# Reading a nanobody interface one mutation at a time

The target is an anti-sigma factor antagonist from a Chloroflexota bacterium, and the binder is a nanobody. Residues are numbered sequentially along each chain.

Target sequence: MSVRKANDAASVVDIHGEVTAAAENALMDAYTQASTAGARAIILNFGGLEYMNSSGIGLLVTLLIRVNRQKQRLLACGLSEHYRQIFELTRLNEAIGIYGTEAEALAAVG

Starting nanobody sequence: QVQLVESGGGLVQVGGSLRLSCVVSGSDVRILQMGWYRQAPGKRREMVADIIADGSTDYAGSVKGRFTISRDNAKKTSYLQMNNVKPEDTGVYYCRLLGLEEYWGQGTQVTVSS

Co-folded model of the target and the binder:
Amino acid sequence: MSVRKANDAASVVDIHGEVTAAAENALMDAYTQASTAGARAIILNFGGLEYMNSSGIGLLVTLLIRVNRQKQRLLACGLSEHYRQIFELTRLNEAIGIYGTEAEALAAVG
Amino acid sequence: QVQLVESGGGLVQVGGSLRLSCVVSGSDVRILQMGWYRQAPGKRREMVADIIADGSTDYAGSVKGRFTISRDNAKKTSYLQMNNVKPEDTGVYYCRLLGLEEYWGQGTQVTVSS
């Protein structure tokens, strides 16, 4: 995972490969880096996602809890149709803003 | 207040079976994931199994094929079916609920005897 500062308000976490239980440290370190840089919005870019399982969903929920406690926003972009359906079935789409592209997610950070 | 109450722990012989239950009580809580973790003496708490609303699951490698997690949404209950138990399965088993907050049960002891 890599972290990019998109602007003063938002950082993007680029998700590559797999999001499973093994991704916990990488995901939380990326969040800490973005939060320390002053982000009020964290955008997860799933463009490089190859696989995510139920433990990976659990990590995203754990991240969401931290983001909410810090009064930040959590947004997602680049999800395949398959993972969009999983977000809907798990109701994560009600708490994580879902956008087609990074540009759309950045525009929503206003 | 949300409470998680585990039951079903106890003494079980090697090769035997045991079924753990976790009942979620309390008001209006969203359940995004339920899971089971365990902690053996001198070890860190480790994931055993988890399940999300679409029914998909994940398991620790050491329990795959022997343990099955399931959930009953109407009863707000998670189950862990433990089959063909081994001595290394001994420990305290904790239920975890992930919603808009994280909740843990108090734990139930499972002891596998020869």
């Amino acid at each position: 995972m890599s972290v990019r500062k998109a602007n003063d308000a938002a950082s993007v976490v680029d998700i590559h490969g797999e999001v499973t239980a093994a991704a916990e440290n990488a995901l939380m370190d990326a969040y800490t880096q973005a939060s320390t840089a002053g982000a009020r919005a964290i955008i997860l870019n799933f463009g490089g996602l190859e696989y995510m399982n139920s433990s990976g969903i659990g990590l995203l929920v754990t991240l969401l809890i931290r983001v909410n406690r810090q009064k930040q926003r959590l947004l997602a972009c680049g999800l395949s149709e398959h993972y969009r359906q999983i977000f809907e079935l798990t109701r994560l789409n009600e708490a994580i803003g879902i956008y087609g592209t990074e540009a759309e997610a950045l525009a929503a950070v206003g | 207040q949300v409470q998680l109450v585990e039951s079903g722990g106890g003494l079980v012989q090697v090769g035997g079976s045991l079924r753990l239950s976790c009942v979620v009580s309390g008001s209006d809580v969203r359940i995004l994931q339920m899971g089971w973790y365990r902690q053996a003496p001198g070890k860190r708490r480790e994931m055993v199994a988890d399940i999300i609303a679409d029914g998909s699951t994940d398991y620790a490698g050491s329990v795959k094929g022997r343990f099955t997690i399931s959930r009953d949404n109407a009863k707000k209950t998670s189950y862990l079916q433990m089959n063909n138990v081994k001595p290394e399965d001994t420990g305290v088993y904790y239920c975890r609920l992930l919603g808009l907050e994280e909740y843990w049960g108090q734990g139930t002891q499972v002891t596998v005897s020869s």

The structures and the rankings below are all computed predictions of interface quality, and no experiment stands behind them.

## Round 1: L32F

The first mutation replaced L32, in CDR1 of the nanobody, with phenylalanine. L32F ranked far worse than the starting design, which remained the current lead. In the lead, L32 rested against V61, a nonpolar residue on a target helix. With phenylalanine, the complex could no longer be predicted with confidence, so no new contacts can be described. Both side chains are nonpolar, so loss of greasy character is not the problem; more likely, the larger, flat aromatic ring did not suit the space that leucine filled.

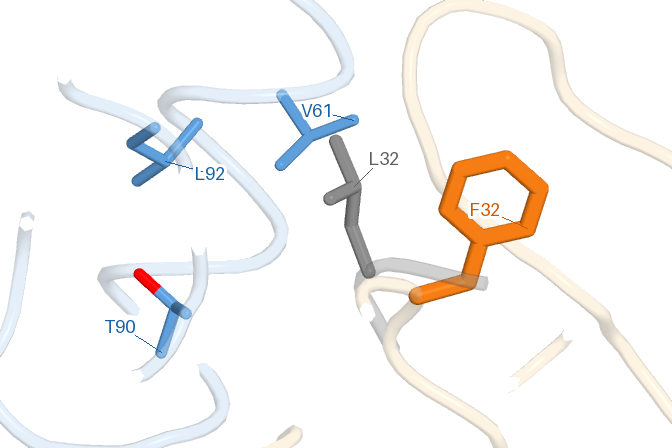
L32F, with the old side chain in gray, the new one in orange and target residues V61, T90 and L92 in blue, laid onto the earlier design's pose. Each close-up shows one of several predicted models, with close polar atoms joined by dashes; the discussion ignores those that don't recur across predictions.

## Round 2: G99N and L100I

Two neighbors in CDR3 changed together: G99 became asparagine and L100 became isoleucine. The pair was predicted to be strongly damaging, and the current lead stayed as it was. Before the change, G99 only grazed the target's V61 and I65, and L100 only grazed I65. Afterward the predicted placement of the nanobody was unreliable. Asparagine brings a polar side chain toward a nonpolar patch, which may have hurt, but the two mutations were never separated here and either could be responsible.

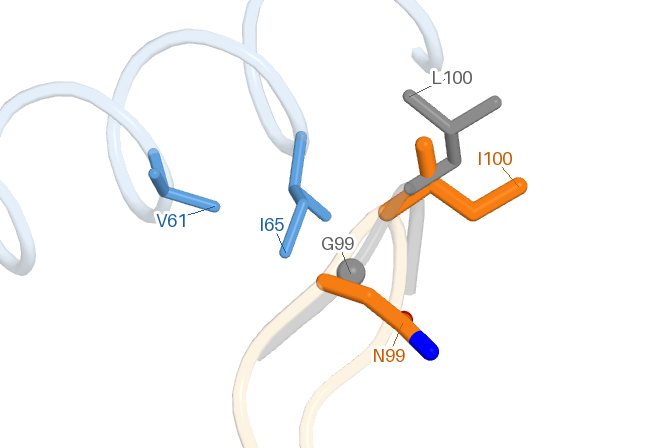
G99N and L100I in CDR3, shown with target residues V61 and I65.

## Round 3: L98A

Next, L98 in CDR3 was cut back to alanine. L98A was computed to be highly unfavorable, and the lead was kept. L98 had been in close contact with G58 and V61 on the target helix. Alanine is also nonpolar but much smaller, and with it the model lost confidence in the whole complex. The likely reason is lost nonpolar contact area, since a shortened side chain can cover less of V61.

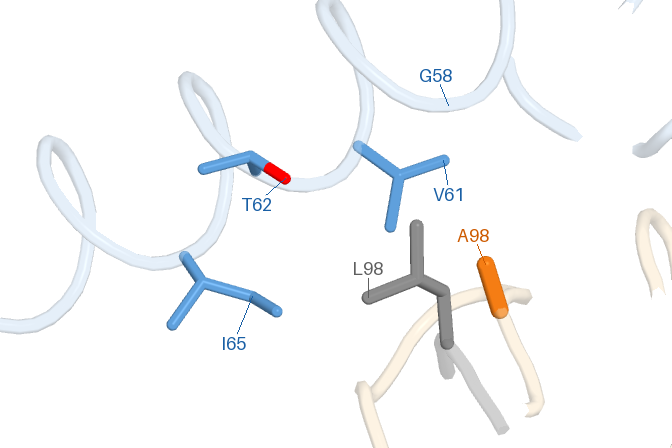
L98A in CDR3, shown with target residues G58, V61, T62 and I65.

## Round 4: D58N

In CDR2, D58 was changed to asparagine, a side chain of nearly the same size but without the negative charge. D58N was expected to reduce affinity sharply, and it was not carried forward. D58 had hydrogen-bonded to the target's N53 and S55 and sat against both, while its backbone made another hydrogen bond to S54. None of this could be confirmed for N58, because its binding pose was not predicted reliably. Asparagine can still form hydrogen bonds, so the inference is that the charge of aspartate strengthens its hold on these polar residues.

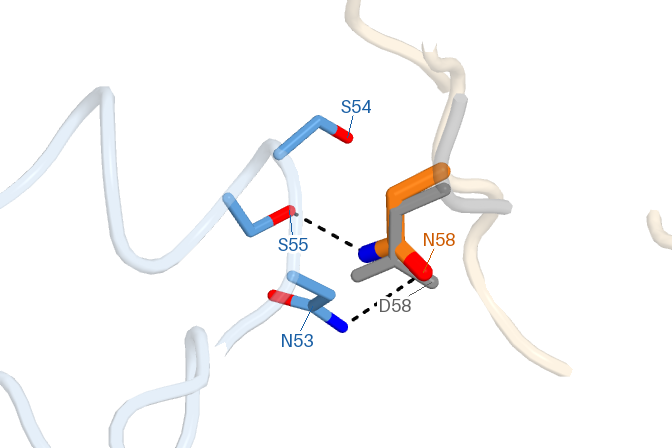
D58N in CDR2, shown with target residues N53, S54 and S55.

## Round 5: L98M and G99Y

This round returned to CDR3 with two mutations, L98 to methionine and G99 to tyrosine. Together they were predicted to impair binding badly, leaving the current lead in place. L98 had been pressed against G58 and V61, and G99 had made only slight contact with V61 and I65. No trustworthy arrangement emerged for the double mutant. Going from glycine to tyrosine adds a great deal of bulk beside the helix, which is a plausible cause, but the methionine may have contributed too.

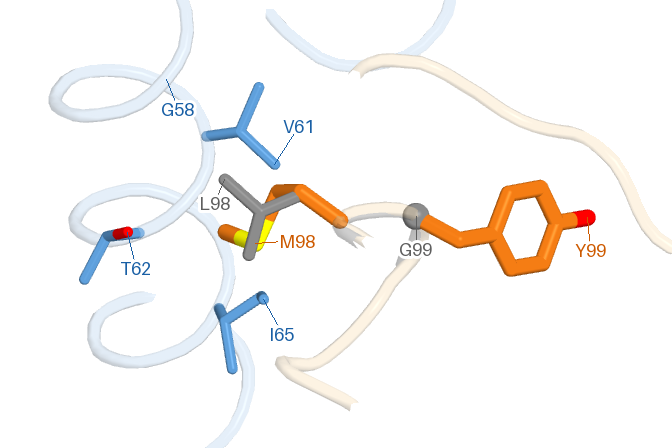
L98M and G99Y, shown with target residues G58, V61, T62 and I65 and laid onto the earlier design's pose.

## Round 6: R30K and D50F

One mutation fell in CDR1, R30 to lysine, and one in CDR2, D50 to phenylalanine. The combination ranked far worse, and neither mutation was kept. R30 had formed a salt bridge with the target's E94, despite lying near the like-charged R91. D50 had hydrogen-bonded to S54 and S55 and sat against them. The double mutant gave no dependable complex. Lysine keeps the positive charge, whereas phenylalanine cannot replace aspartate's side-chain hydrogen bonds, so D50F is the likelier culprit, though this round cannot prove it.

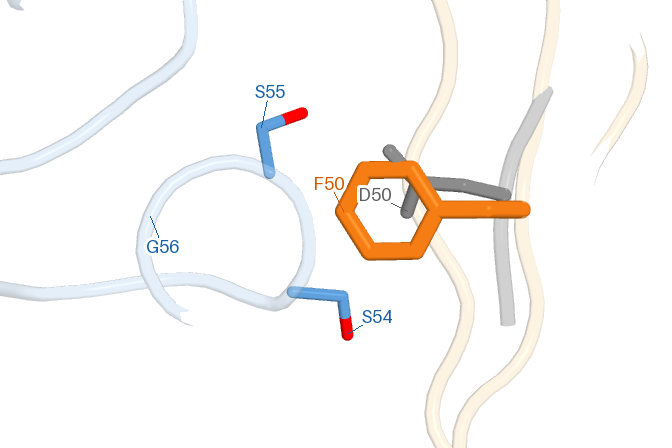
D50F in CDR2, shown with target residues S54, S55 and G56.

## Round 7: L98M and L100N

L98 again became methionine, this time paired with L100 to asparagine. The pair was computed to be very unfavorable, and the lead did not change. L98 had supplied nonpolar contact with G58 and V61, while L100 had lightly touched I65. With both replaced, the position of the nanobody became uncertain. Placing polar asparagine near nonpolar I65 is a reasonable suspect, but L98M had a partner here as well, so its own effect remains unknown.

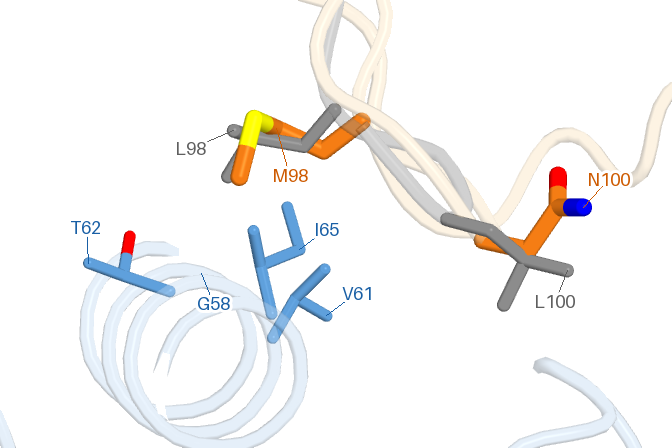
L98M and L100N in CDR3, shown with target residues G58, V61, T62 and I65.

## Round 8: T57S

In CDR2, T57 was swapped for serine, which keeps the hydroxyl group but drops a methyl group. T57S ranked better than the starting design and became the current lead. T57 had made a hydrogen bond from its backbone to the target's S54; S57 showed only a faint contact with the same residue. Judged by contacts alone, that looks like a loss, so they do not explain the gain. The smaller side chain may simply sit more comfortably here.

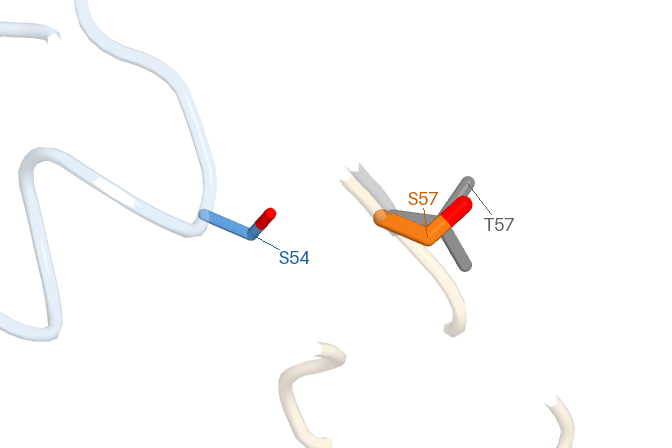
T57S in CDR2, shown with target residue S54.

## Round 9: L32Y and S57T

Starting from the new lead, L32 became tyrosine and S57 went back to threonine. This pair was predicted to be severely damaging, so S57 was retained along with L32. In the lead, L32 lay against both V61 and R91 of the target, while S57 barely met S54. The double mutant had no reliable predicted pose. Threonine had already been present in the starting design, which makes the bulky, aromatic tyrosine the more likely source of trouble.

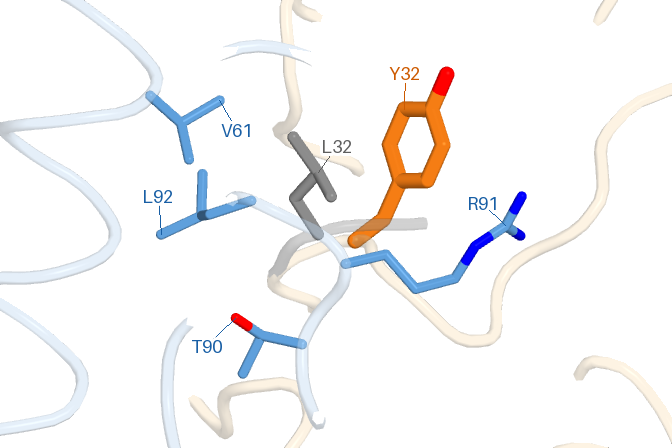
L32Y from the double mutant, shown with target residues V61, T90, R91 and L92 and laid onto the earlier design's pose.

## Round 10: L32Y

Here L32 was changed to tyrosine alone, with S57 left in place. L32Y by itself was expected to reduce affinity greatly, and the lead stood. Once more, the contacts of L32 with V61 and R91 gave way to a complex that could not be modelled with confidence. This isolates the mutation: tyrosine was enough to spoil the prediction without any change at position 57. As with phenylalanine, an aromatic ring seems too bulky for this spot.

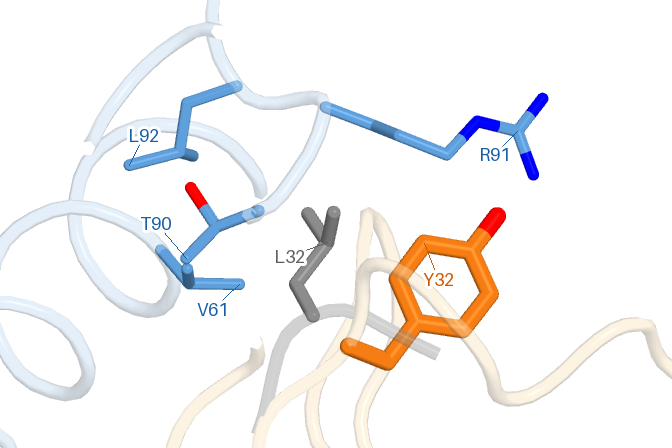
L32Y alone, shown with target residues V61, T90, R91 and L92 and laid onto the earlier design's pose.

## Round 11: D58Y

D58 in CDR2 was tested again, now as tyrosine. D58Y ranked far worse, and the aspartate was kept. In the lead, D58 hydrogen-bonded to the target's N53 and S55, sat against S55, and made a backbone hydrogen bond to S54. With tyrosine, no convincing pose was found. Like asparagine before it, tyrosine can hydrogen-bond but lacks the negative charge, which supports the idea that this charge matters; tyrosine's much greater size may have added to the harm.

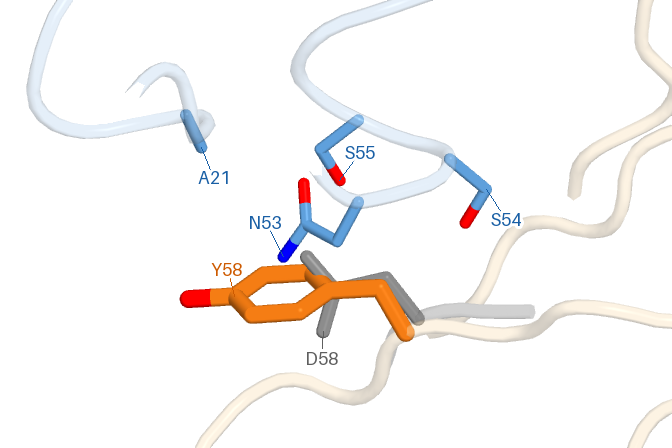
D58Y in CDR2, shown with target residues A21, N53, S54 and S55.

## Round 12: E101R

In CDR3, E101 was replaced with arginine, reversing its charge. E101R was predicted to impair binding, by a plain margin, and it was not adopted. E101 had formed a salt bridge with the target's R69. R101 lost that bridge and made only slight contact with I65. The likely reason is simple electrostatics: opposite charges attract, and the mutation set one positive residue near another.

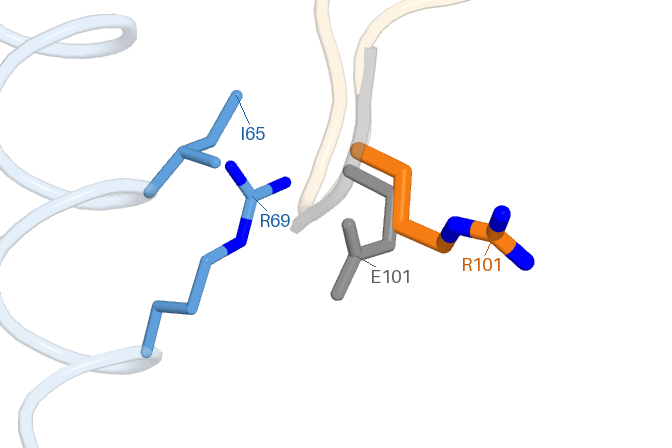
E101R in CDR3, shown with target residues I65 and R69.

## Round 13: L100M

L100 in CDR3 was changed to methionine, another nonpolar side chain of similar size. L100M was predicted to be tolerated, ranking about level with the lead, which was left unchanged. L100 had brushed against L64, I65 and A95 of the target, whereas M100 settled more firmly against A95 alone. The similar nonpolar character of the two residues probably explains why so little changed.

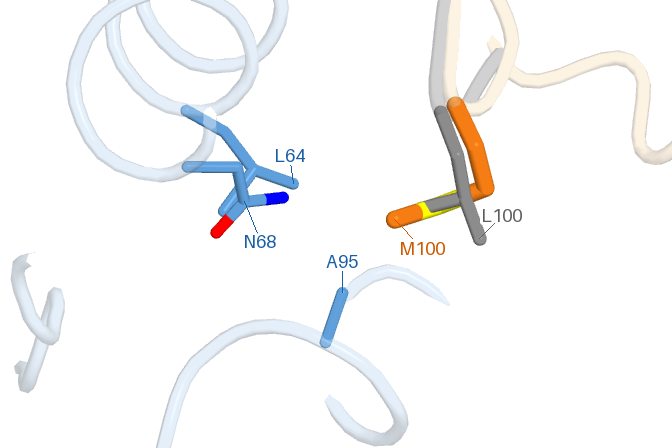
L100M in CDR3, shown with target residues L64, N68 and A95.

## Round 14: D28G and G99S

Two mutations were combined: D28 in CDR1 became glycine, and G99 in CDR3 became serine. The pair was predicted to be advantageous, and both were carried forward in a new lead. Neither position accounts for this directly. Residue 28 had no steady target contact before or after, and residue 99 grazed V61 and I65 in both cases. Elsewhere, the nanobody's R30 gained contact with the target's R91. Removing the negative charge of D28 may have influenced nearby R30, but that is a guess, and credit cannot be divided between the two mutations.

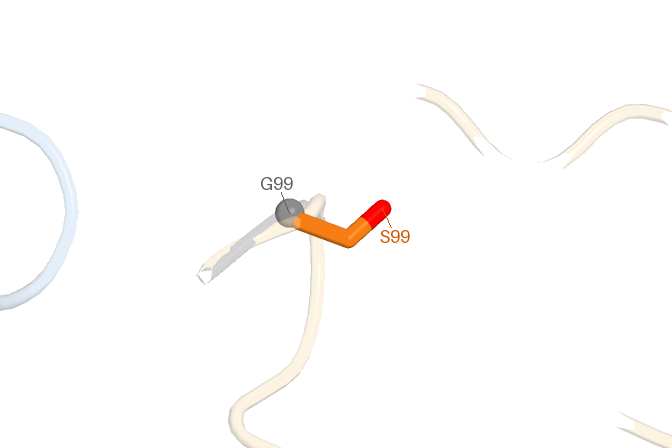
G99S in CDR3, where no target residue lies close enough to be drawn.

## Round 15: L32A and S99Q

This round shortened L32 to alanine and lengthened S99 to glutamine. The result was computed to be strongly unfavorable, so L32 and S99 both stayed. L32 had rested against V61 and R91; A32 made only weak contact with I57, V61 and T90. Residue 99 touched V61 and I65 lightly with either side chain. The visible loss is therefore at position 32, where alanine is probably too small, although a contribution from S99Q cannot be excluded.

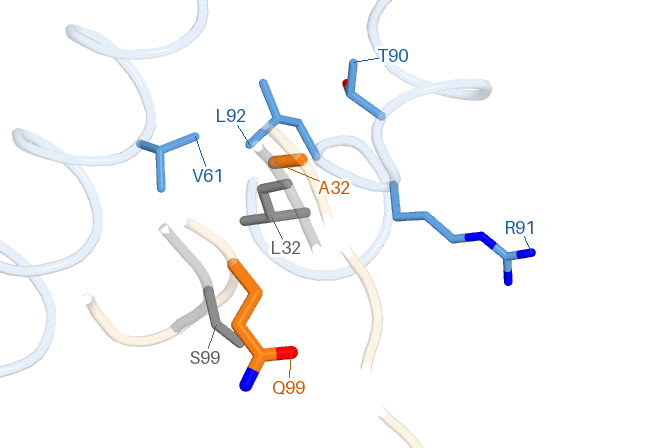
L32A and S99Q, shown with target residues V61, T90, R91 and L92.

## Round 16: L32M

L32 was next changed to methionine, which is nonpolar, unbranched and flexible. L32M was predicted to improve binding and became the current lead. L32 had lain against V61 and R91; M32 kept V61 and exchanged R91 for L92. The mutation thus traded a charged neighbor for a nonpolar one, a better match for methionine's own character. Its flexibility may also have let it fit where the rigid aromatic rings did not.

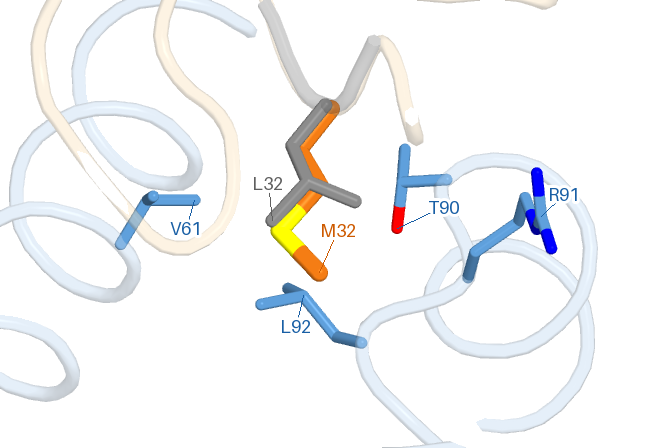
L32M in CDR1, shown with target residues V61, T90, R91 and L92.

## Round 17: Q33N

Finally, Q33 in CDR1 was shortened to asparagine, which carries the same amide group on a shorter side chain. Q33N ranked far worse, and glutamine was kept. The side chain of Q33 had hydrogen-bonded to the backbone of the target's S54. For N33, the complex could not be predicted dependably. Because the chemical group is unchanged, reach is the probable issue: asparagine may be too short to make the same bond.

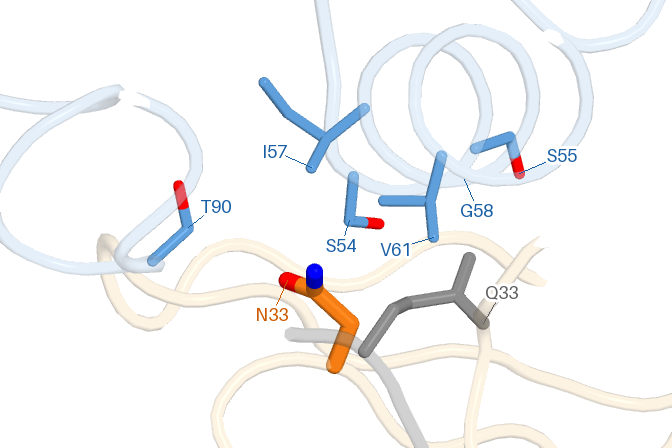
Q33N in CDR1, shown with target residues S54, S55, I57, G58, V61 and T90 and laid onto the earlier design's pose.

## The final design

The best design overall was the lead from round 16, carrying T57S, D28G, G99S and L32M. It ranked far better than the starting nanobody, and its complex was predicted with confidence.

Final nanobody sequence: QVQLVESGGGLVQVGGSLRLSCVVSGSGVRIMQMGWYRQAPGKRREMVADIIADGSSDYAGSVKGRFTISRDNAKKTSYLQMNNVKPEDTGVYYCRLLSLEEYWGQGTQVTVSS

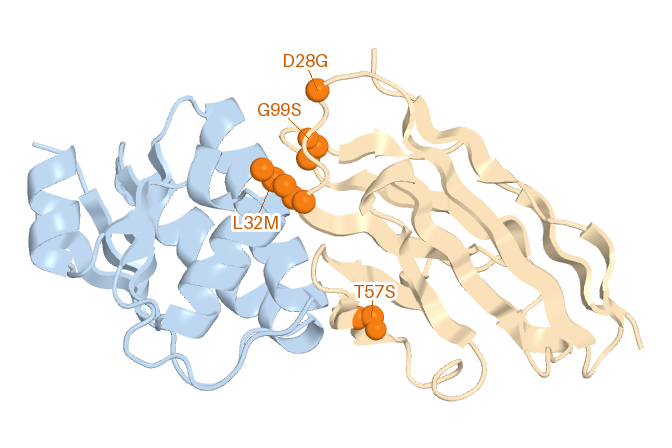
The whole final complex, with the target in pale blue, the nanobody in pale orange and the side chains that differ from the start as orange spheres.

## What this target wants from a binder

The predictions favored a nonpolar center flanked by well-placed polar and charged groups. At the center, position 32 faced V61 and wanted a flexible, nonpolar side chain of medium size. Methionine ranked above leucine, the aromatic residues failed, and alanine did badly in a pair. Position 98 also needed nonpolar bulk against G58 and V61: leucine served well and alanine did not, while methionine was never tested alone.

Around S54 and S55, the predictions favored hydrogen-bonding side chains of the right length and charge. D58 was best left as aspartate, and Q33 should not be shortened to asparagine. D50 made similar contacts and is worth keeping, although its only replacement came paired with R30K. At position 57, serine was preferred to threonine, for reasons the contacts do not reveal.

Charge should complement the target's own. A negative residue at 101 suited R69, and a positive one there was unfavorable. R30 paired with E94 in the final model, but lysine was never tried there alone.

The rest of CDR3 calls for restraint. Position 100 accepted leucine or methionine, while its other replacements failed only in pairs. Position 99 did well as serine alongside D28G, whereas asparagine, tyrosine and glutamine all appeared in losing pairs, which is a reason for caution rather than proof against them. Above all, the predictions advise against aromatic bulk at position 32, loss of the charge at 58, and trimming the nonpolar contacts with V61.